The target is a hemerythrin-like domain-containing protein from Rhodospirillales.

Target sequence: MPMASPQTLSTGVRDIDRGTEGLCYVMGRLFEPGVECRRQLNGHCDRTACTRLAALTKFMDRTFRQQESLMAEAAYPHEDHHRREHWRIIEQLRHMRDANVCADLDRQVVREVVAQWVSEHIPECDRRLGNWALTRRVRDPGR

Starting minibinder sequence: MTFDEIIEKYGPESIREQYADFIDEDTEDPDEKLLLLDAAIFNLTGEPVPDETIRRLFKLINA

The two are predicted to dock like this:
Amino acid sequence: MPMASPQTLSTGVRDIDRGTEGLCYVMGRLFEPGVECRRQLNGHCDRTACTRLAALTKFMDRTFRQQESLMAEAAYPHEDHHRREHWRIIEQLRHMRDANVCADLDRQVVREVVAQWVSEHIPECDRRLGNWALTRRVRDPGR
Amino acid sequence: MTFDEIIEKYGPESIREQYADFIDEDTEDPDEKLLLLDAAIFNLTGEPVPDETIRRLFKLINA
């Protein structure tokens, strides 16, 4: 199933939408046709601790920290649920790496896990946060 | 954005700071570092840049 475009996932809040755009970009870099794994190509990969999964996980963790800061600043009432959803996908990615899933050889599995999460959770959770943030901007326009 | 445009607009220190925010002490593999720098540059600029530009930036910030 193809990854949803950044435009269909937009909340209208730049800080949230930049994170979504970045995730779509990183996923495209991992699964773009013709992009081969340099470590496998050079024979330096021992098929453990996949560097692509590590990079994806670190990118997502960084993106989530930014959203979590926004939630705290906005006093978002559903912050705990949103943080638990973040934790869930991060732990799933870490488990896949610990099980030696290869983002190049098993790319469809990795793609399906992330795409499903993005298409089912980020638009609903991120849109709720975006709507909350936009409502506070209207009531407090000073920034 | 070209290499020269990125350096002119942001400067190497801003790029280092953005990159440092994505890596940790367990980030040792060069391919992982390049992927994270690519992501950091996208996060900073809002647009993709060619891999050659990422490699030039990587060399610059690690000089």
């Amino acid at each position: 199933m193809p990854m949803a475009s950044p435009q269909t996932l937009s909340t209208g809040v730049r800080d949230i939408d930049r994170g979504t755009e970045g995730l779509c970009y990183v996923m495209g870099r991992l699964f773009e046709p013709g992009v081969e794994c340099r470590r496998q190509l050079n024979g330096h990969c021992d098929r453990t601790a996949c560097t692509r999964l590590a990079a994806l996980t670190k990118f997502m963790d960084r993106t989530f920290r930014q959203q979590e800061s926004l939630m705290a600043e906005a006093a978002y009432p559903h912050e705990d649920h949103h943080r638990r959803e973040h934790w869930r996908i991060i732990e799933q990615l870490r488990h896949m790496r610990d099980a030696n899933v290869c983002a190049d050889l098993d790319r469809q599995v990795v793609r399906e896990v992330v795409a499903q999460w993005v298409s089912e959770h980020i638009p609903e959770c991120d849109r709720r946060l975006g709507n909350w943030a936009l409502t506070r901007r209207v009531r407090d326009p000073g920034r | 954005m070209t290499f020269d445009e990125i350096i002119e607009k942001y400067g190497p220190e801003s790029i280092r700071e953005q990159y440092a925010d994505f890596i940790d002490e367990d980030t040792e593999d060069p391919d992982e570092k390049l992927l994270l720098l690519d992501a950091a540059i996208f996060n900073l600029t809002g647009e993709p840049v060619p891999d050659e530009t990422i490699r030039r930036l990587f060399k610059l910030i690690n000089a």

Every structure and outcome here is computed, so "better" and "worse" refer to predicted interfaces, not measured affinities.

Round 1 changes aspartate 29 to leucine in a binder loop, and the design ranks worse than the start. The aspartate forms a salt bridge with target Arg39 and rests against Thr51, whereas the leucine lies against target Arg38 and Leu41. Contacts made by binder Leu35, Leu36 and Asn43 also disappear, suggesting that the disturbance spreads beyond the loop. The start remains the parent sequence, the best design so far, on which each round builds.

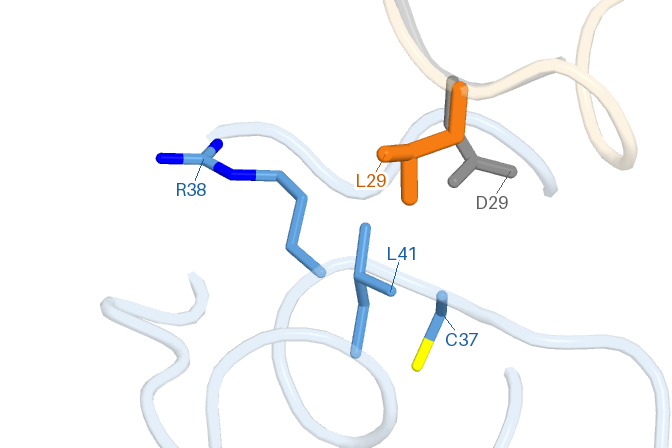
Aspartate 29 to leucine, with the old binder laid onto the new pose, the old side chain gray, the new one orange, and target Cys37, Arg38 and Leu41 blue. Here and below, any dashes link polar atoms that lie close in one sampled model; the text follows the consensus of the predictions, so the two can differ.

In round 2, aspartate 21 to serine in the binder's second helix is predicted to bind better. The aspartate's salt bridge and packing with target Arg62 give way to a hydrogen bond, and binder Glu32 gains contact with target Ala54. Perhaps the smaller side chain lets the binder settle more comfortably while keeping a polar link to the arginine. This becomes the parent sequence.

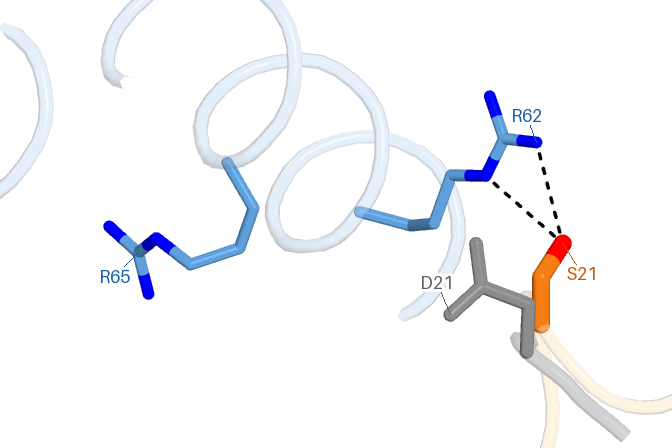
Aspartate 21 to serine, beside target Arg62 and Arg65.

Round 3 combines glutamate 32 to tyrosine with leucine 36 to lysine, both in the binder's third helix, and ranks far worse. The original pair covers target Ala55 and Lys58, with the glutamate pairing with the lysine's charge. The variant adopts a different pose, its tyrosine against target Arg18 and Gly22 and its lysine against Tyr25. Removing an acid and adding a positive charge near target Lys58 plausibly spoils the original fit, though neither substitution is tested alone.

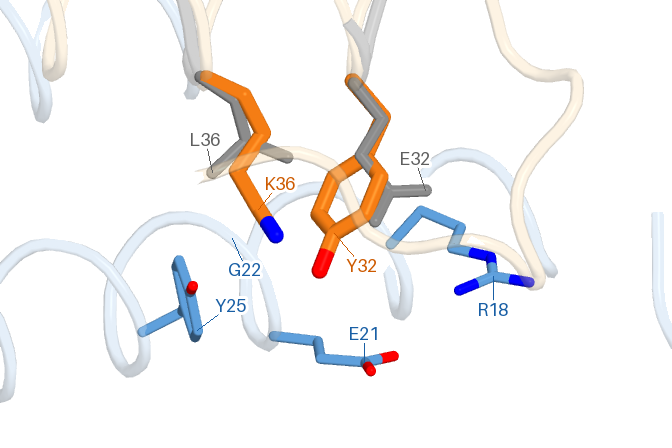
Glutamate 32 to tyrosine and leucine 36 to lysine, with the old binder laid onto the new pose, near target Arg18, Glu21, Gly22 and Tyr25.

Aspartate 31 to glutamate and phenylalanine 42 to arginine, in the same helix, make up round 4, which is predicted to bind far worse. Binder Glu31 still touches target Arg38 but lacks the aspartate's salt bridge. The phenylalanine lies across target Glu21, Gly22 and Tyr25, while the arginine retains only Tyr25. Either loss could contribute.

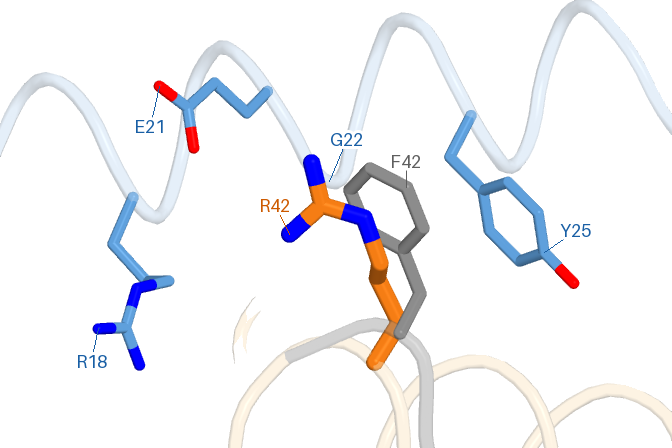
Phenylalanine 42 to arginine, with target Arg18, Glu21, Gly22 and Tyr25.

Round 5 changes only binder phenylalanine 42 to methionine and ranks worse. Methionine also keeps target Tyr25 while losing Glu21 and Gly22. A glycine leaves a shallow opening on a helix, and a broad, flat ring probably covers it better than a flexible chain, even a hydrophobic one.

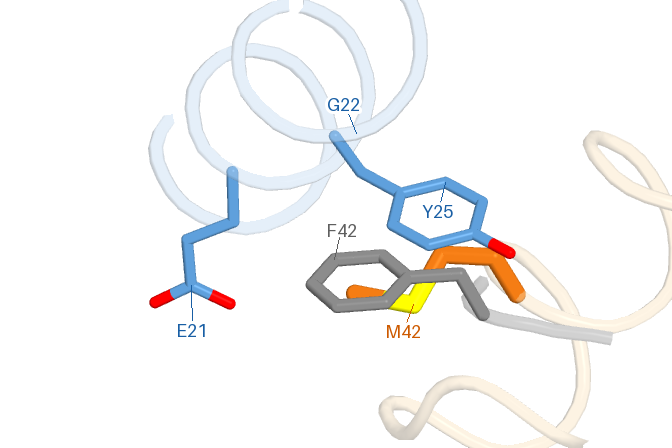
Phenylalanine 42 to methionine, with target Glu21, Gly22 and Tyr25.

With aspartate 29 to tyrosine in the binder loop, round 6 is predicted to bind worse. The tyrosine preserves the contact with target Thr51 and adds Arg38. However, binder Glu32 loses its packing against target Ala54 and Lys58, and binder Leu35 leaves target Ala55. The bulky ring seems to gain its contact at the neighbouring helix's expense.

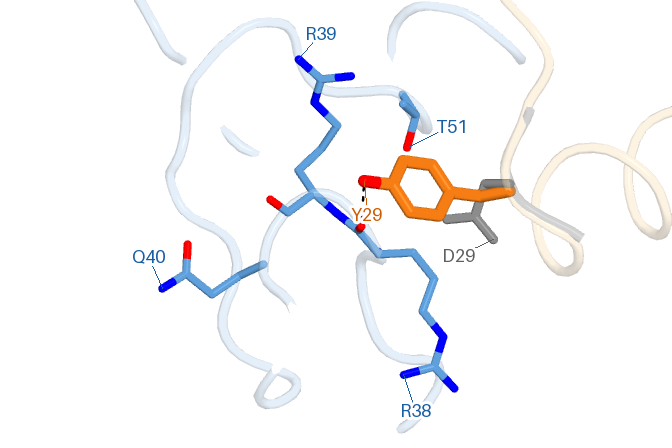
Aspartate 29 to tyrosine, with the old binder laid onto the new pose, near target Arg38, Arg39, Gln40 and Thr51.

Round 7 pairs phenylalanine 42 to arginine with leucine 60 to glutamate, and the result ranks far worse. The binder can no longer be placed reliably on the target. Its Leu60, in the fourth helix, has no consistent target contact in the parent sequence. Losing the ring over target Gly22 and Tyr25 is a likely cause, but the glutamate might also unsettle the binder's fold.

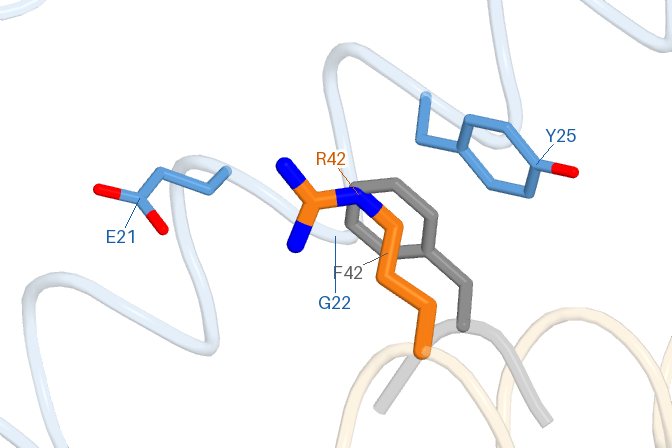
Phenylalanine 42 to arginine, shown with target Glu21, Gly22 and Tyr25.

In round 8, aspartate 29 to serine together with leucine 36 to isoleucine is predicted to bind far worse. The serine lets go of target Thr51, and the isoleucine keeps target Ala55 but loses Lys58. The pose shifts, creating a hydrogen bond from binder Gln18 to target Arg62 but breaking the one from binder Thr27 to target Lys58. Isoleucine branches close to the backbone and may fit this helical site poorly, although its effect cannot be separated from the serine's.

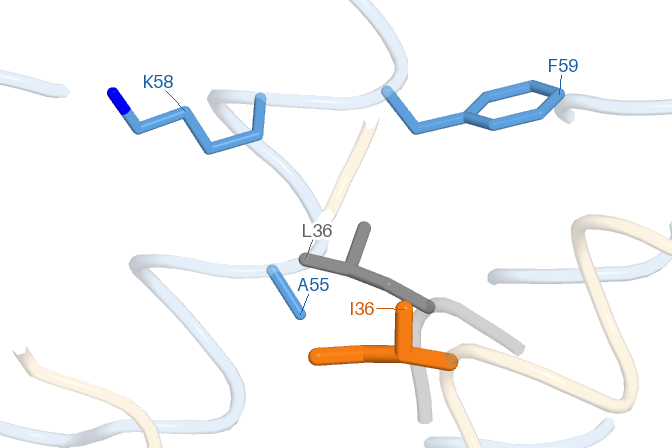
Leucine 36 to isoleucine, with target Ala55, Lys58 and Phe59.

Round 9 takes phenylalanine 22 to glutamate in the binder's second helix, and it ranks far worse. The ring sits against target Phe59 and Arg62. Glutamate keeps only Phe59 and forms no salt bridge with the arginine, while binder Glu32 and Leu35 lose some packing. Putting a carboxylate against an aromatic surface probably costs hydration with little in return.

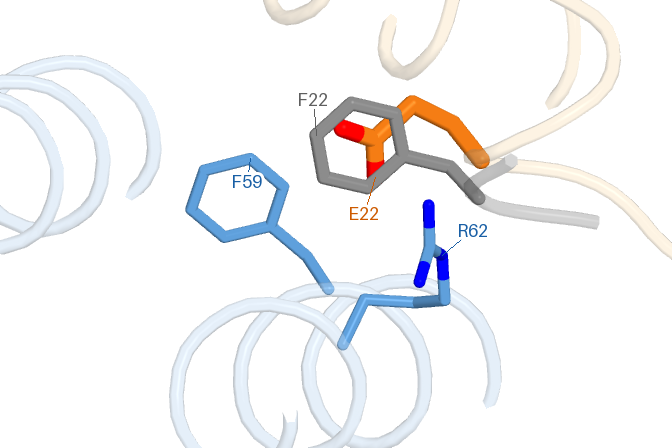
Phenylalanine 22 to glutamate, beside target Phe59 and Arg62.

Changing leucine 44 to glycine in the binder's third helix, in round 10, gives a design predicted to bind far worse. No dependable pose emerges. The leucine only grazes target Arg18, so its interface contacts do not explain the result. Glycine may destabilize the helix or remove support within the binder.

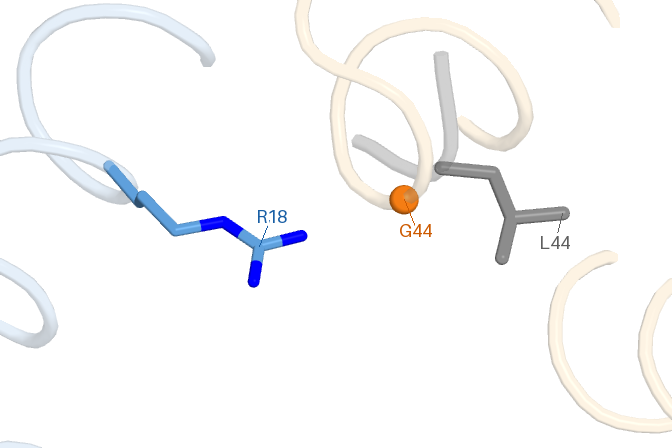
Leucine 44 to glycine, with target Arg18.

Round 11 changes the adjacent asparagine 43 to methionine and ranks better. The backbone hydrogen bond to target Arg18 survives, and the new side chain nestles against target Arg18, Gly19 and Phe59. Binder Ser21 also gains a backbone hydrogen bond to target Arg65. A longer, nonpolar side chain appears to fill space that asparagine leaves unused. Met43 joins Ser21 in the parent sequence.

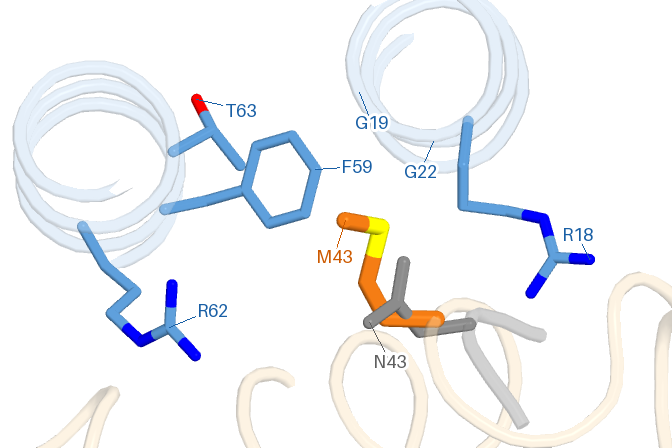
Asparagine 43 to methionine, among target Arg18, Gly19, Gly22, Phe59, Arg62 and Thr63.

On this background, round 12 repeats phenylalanine 42 to methionine, which now ranks far worse. Target Glu21 and Gly22 again lose contact, leaving Tyr25. Hydrogen bonds from binder Ser21 to target Arg65 and from binder Asp29 to target Thr51 also go. The extra packing next door apparently cannot stand in for the ring.

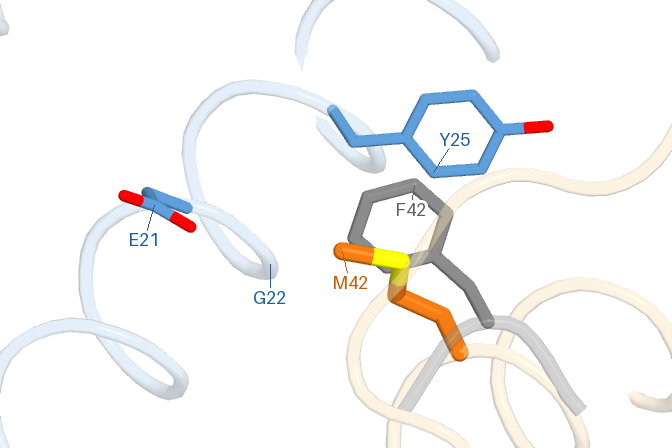
Phenylalanine 42 to methionine, beside target Glu21, Gly22 and Tyr25.

Round 13, alanine 39 to glycine in the binder's third helix, ranks about the same. Alanine's methyl group meets target Phe59, whereas glycine only brushes Val26 and Phe59. Binder Asp29 loses its hydrogen bond to target Thr51, but binder Met43 reaches target Thr63, so gains and losses may cancel. The parent sequence is unchanged.

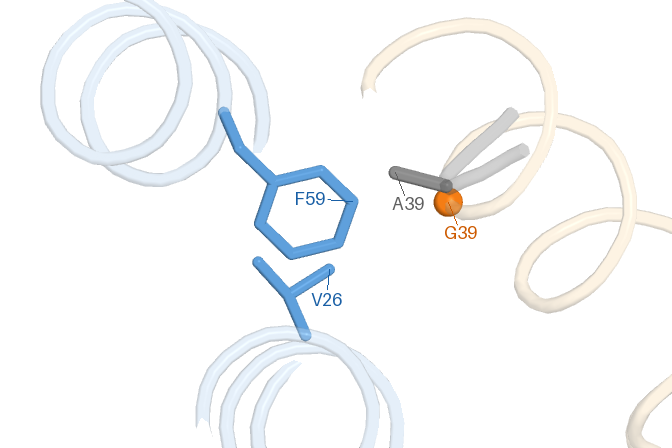
Alanine 39 to glycine, with target Val26 and Phe59.

Threonine 27 to serine, in the binder loop, is predicted to bind worse in round 14. Both residues hydrogen-bond to target Lys58, so the direct contact offers no explanation. Elsewhere, binder Ser21 and Asp29 lose their hydrogen bonds to target Arg65 and Thr51, respectively. Threonine's extra methyl may help hold the loop in shape.

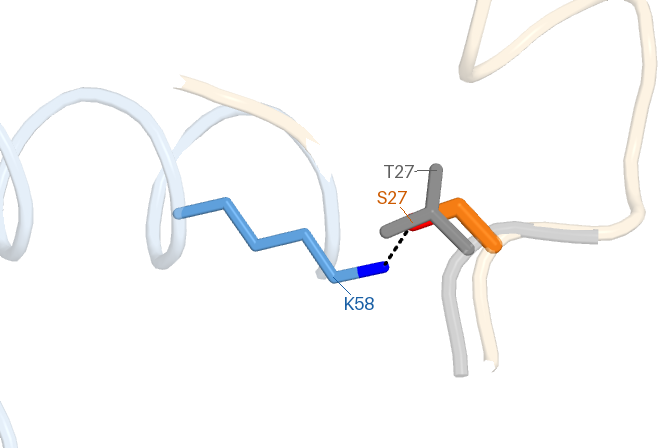
Threonine 27 to serine, beside target Lys58.

Round 15 combines aspartate 38 to alanine with alanine 39 to glycine in the binder's third helix, and the pair is predicted to bind better. The aspartate's hydrogen bond to target Tyr25 and salt bridge with Arg29 disappear, and Ala38 simply rests against both residues. Binder Gly39 skims target Tyr25, Val26 and Phe59. Although binder Ser21 and Asp29 lose the same hydrogen bonds as in round 14, binder Phe22, Asp24 and Leu35 gain packing against target Thr63, Lys58 and Val26, respectively.

Smaller side chains may let the helix sit closer. Since the glycine alone makes little difference, Ala38 is the likely source of the gain, though it may need the glycine beside it. Both enter the parent sequence.

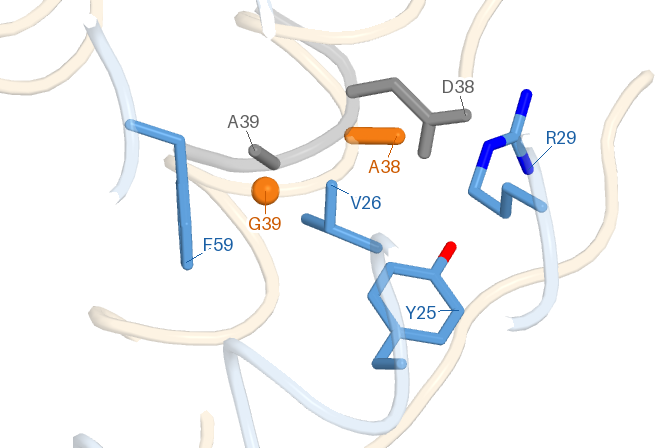
Aspartate 38 to alanine and alanine 39 to glycine, with target Tyr25, Val26, Arg29 and Phe59.

In round 16, binder phenylalanine 42 to glycine ranks far worse. The ring by now spans target Arg18, Glu21, Gly22 and Tyr25, and glycine makes only glancing contact with the last three. Binder Ser21 also parts from target Arg62. A restored salt bridge from binder Asp29 to target Arg39 evidently cannot make up for the uncovered surface.

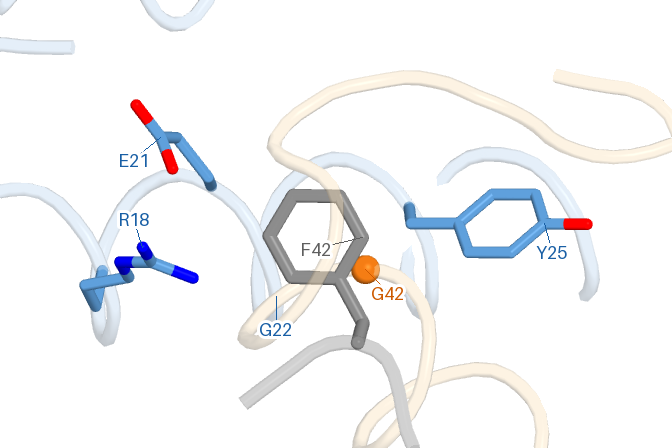
Phenylalanine 42 to glycine, with target Arg18, Glu21, Gly22 and Tyr25.

Round 17 changes binder glutamate 32 to serine, and the design is predicted to bind worse. Glutamate lies along target Thr51 and Ala55 and forms a salt bridge with Lys58. Serine offers only a hydrogen bond to the Thr51 backbone, and binder Thr27 also loses its hold on target Lys58. Both reach and negative charge seem useful here.

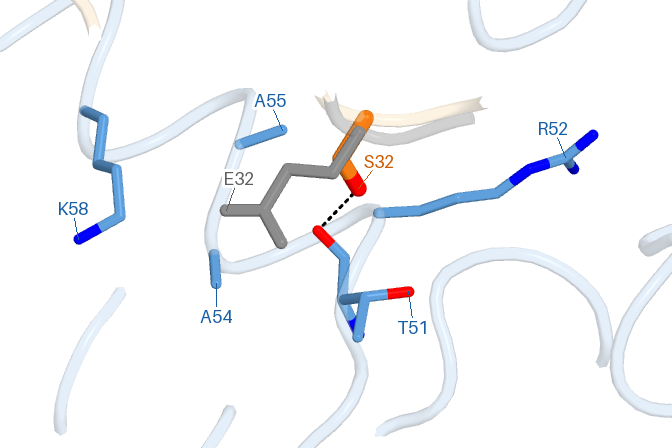
Glutamate 32 to serine, near target Thr51, Arg52, Ala54, Ala55 and Lys58.

Binder methionine 43 to aspartate, in round 18, ranks far worse. Aspartate keeps the backbone hydrogen bond to target Arg18 and gains a salt bridge with Arg62, but gives up methionine's packing against target Arg18, Gly19, Phe59 and Thr63. Binder Phe22 and Phe42 lose some packing too. Together with the asparagine comparison, this suggests that nonpolar bulk suits the site better than a short polar group.

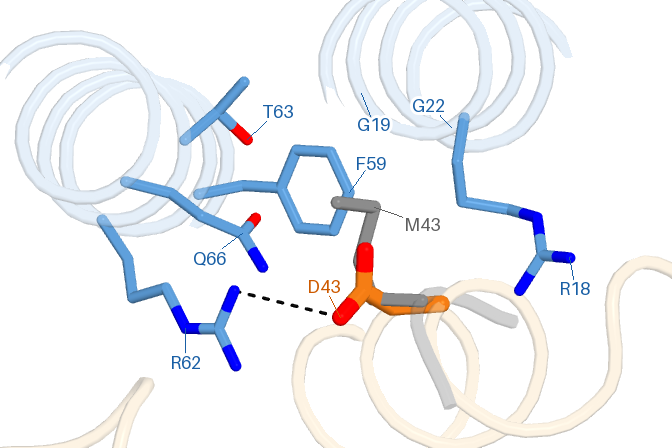
Methionine 43 to aspartate, among target Arg18, Gly19, Gly22, Phe59, Arg62, Thr63 and Gln66.

The best design overall comes from round 15 and is predicted to bind far better than the start, with a confidently modelled interface. It carries aspartate 21 to serine, aspartate 38 to alanine, alanine 39 to glycine and asparagine 43 to methionine.

Final sequence: MTFDEIIEKYGPESIREQYASFIDEDTEDPDEKLLLLAGAIFMLTGEPVPDETIRRLFKLINA

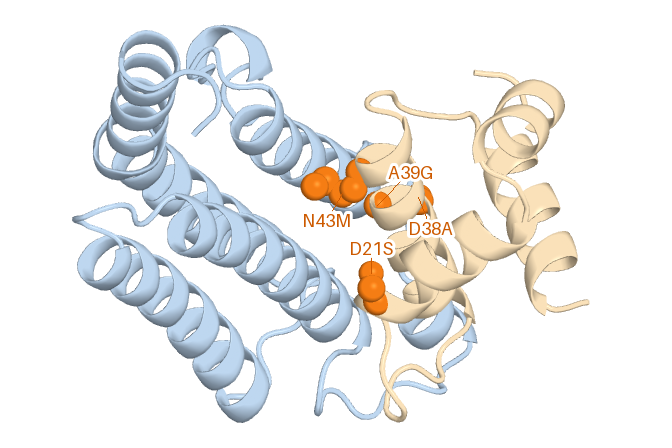
The whole final complex, with the target pale blue, the binder pale orange and the side chains that differ from the start as orange spheres.

Against this target, the predictions favor close nonpolar packing across the helices bearing Gly22, Tyr25, Ala55 and Phe59. On the binder, that means aromatic rings at positions 22 and 42, a long hydrophobic side chain such as methionine at 43, and retained leucines at 35 and 36. Small residues at 38 and 39 appear to let those larger groups settle in. Around this core, the predictions favor binder Glu32 and Thr27 engaging target Lys58, and serine over aspartate at binder position 21, facing target Arg62. Binder Asp24 and Asp51 keep salt bridges with target Lys58 and Arg29, though neither is tested.

The predictions disfavor charges at binder positions 22, 42 and 43, bulky replacements for Asp29, and glycine in place of Leu44. Although the target site is rich in arginine, a salt bridge is no guarantee of a gain: the favored designs give some up, and adding one at the cost of core packing ranks far worse.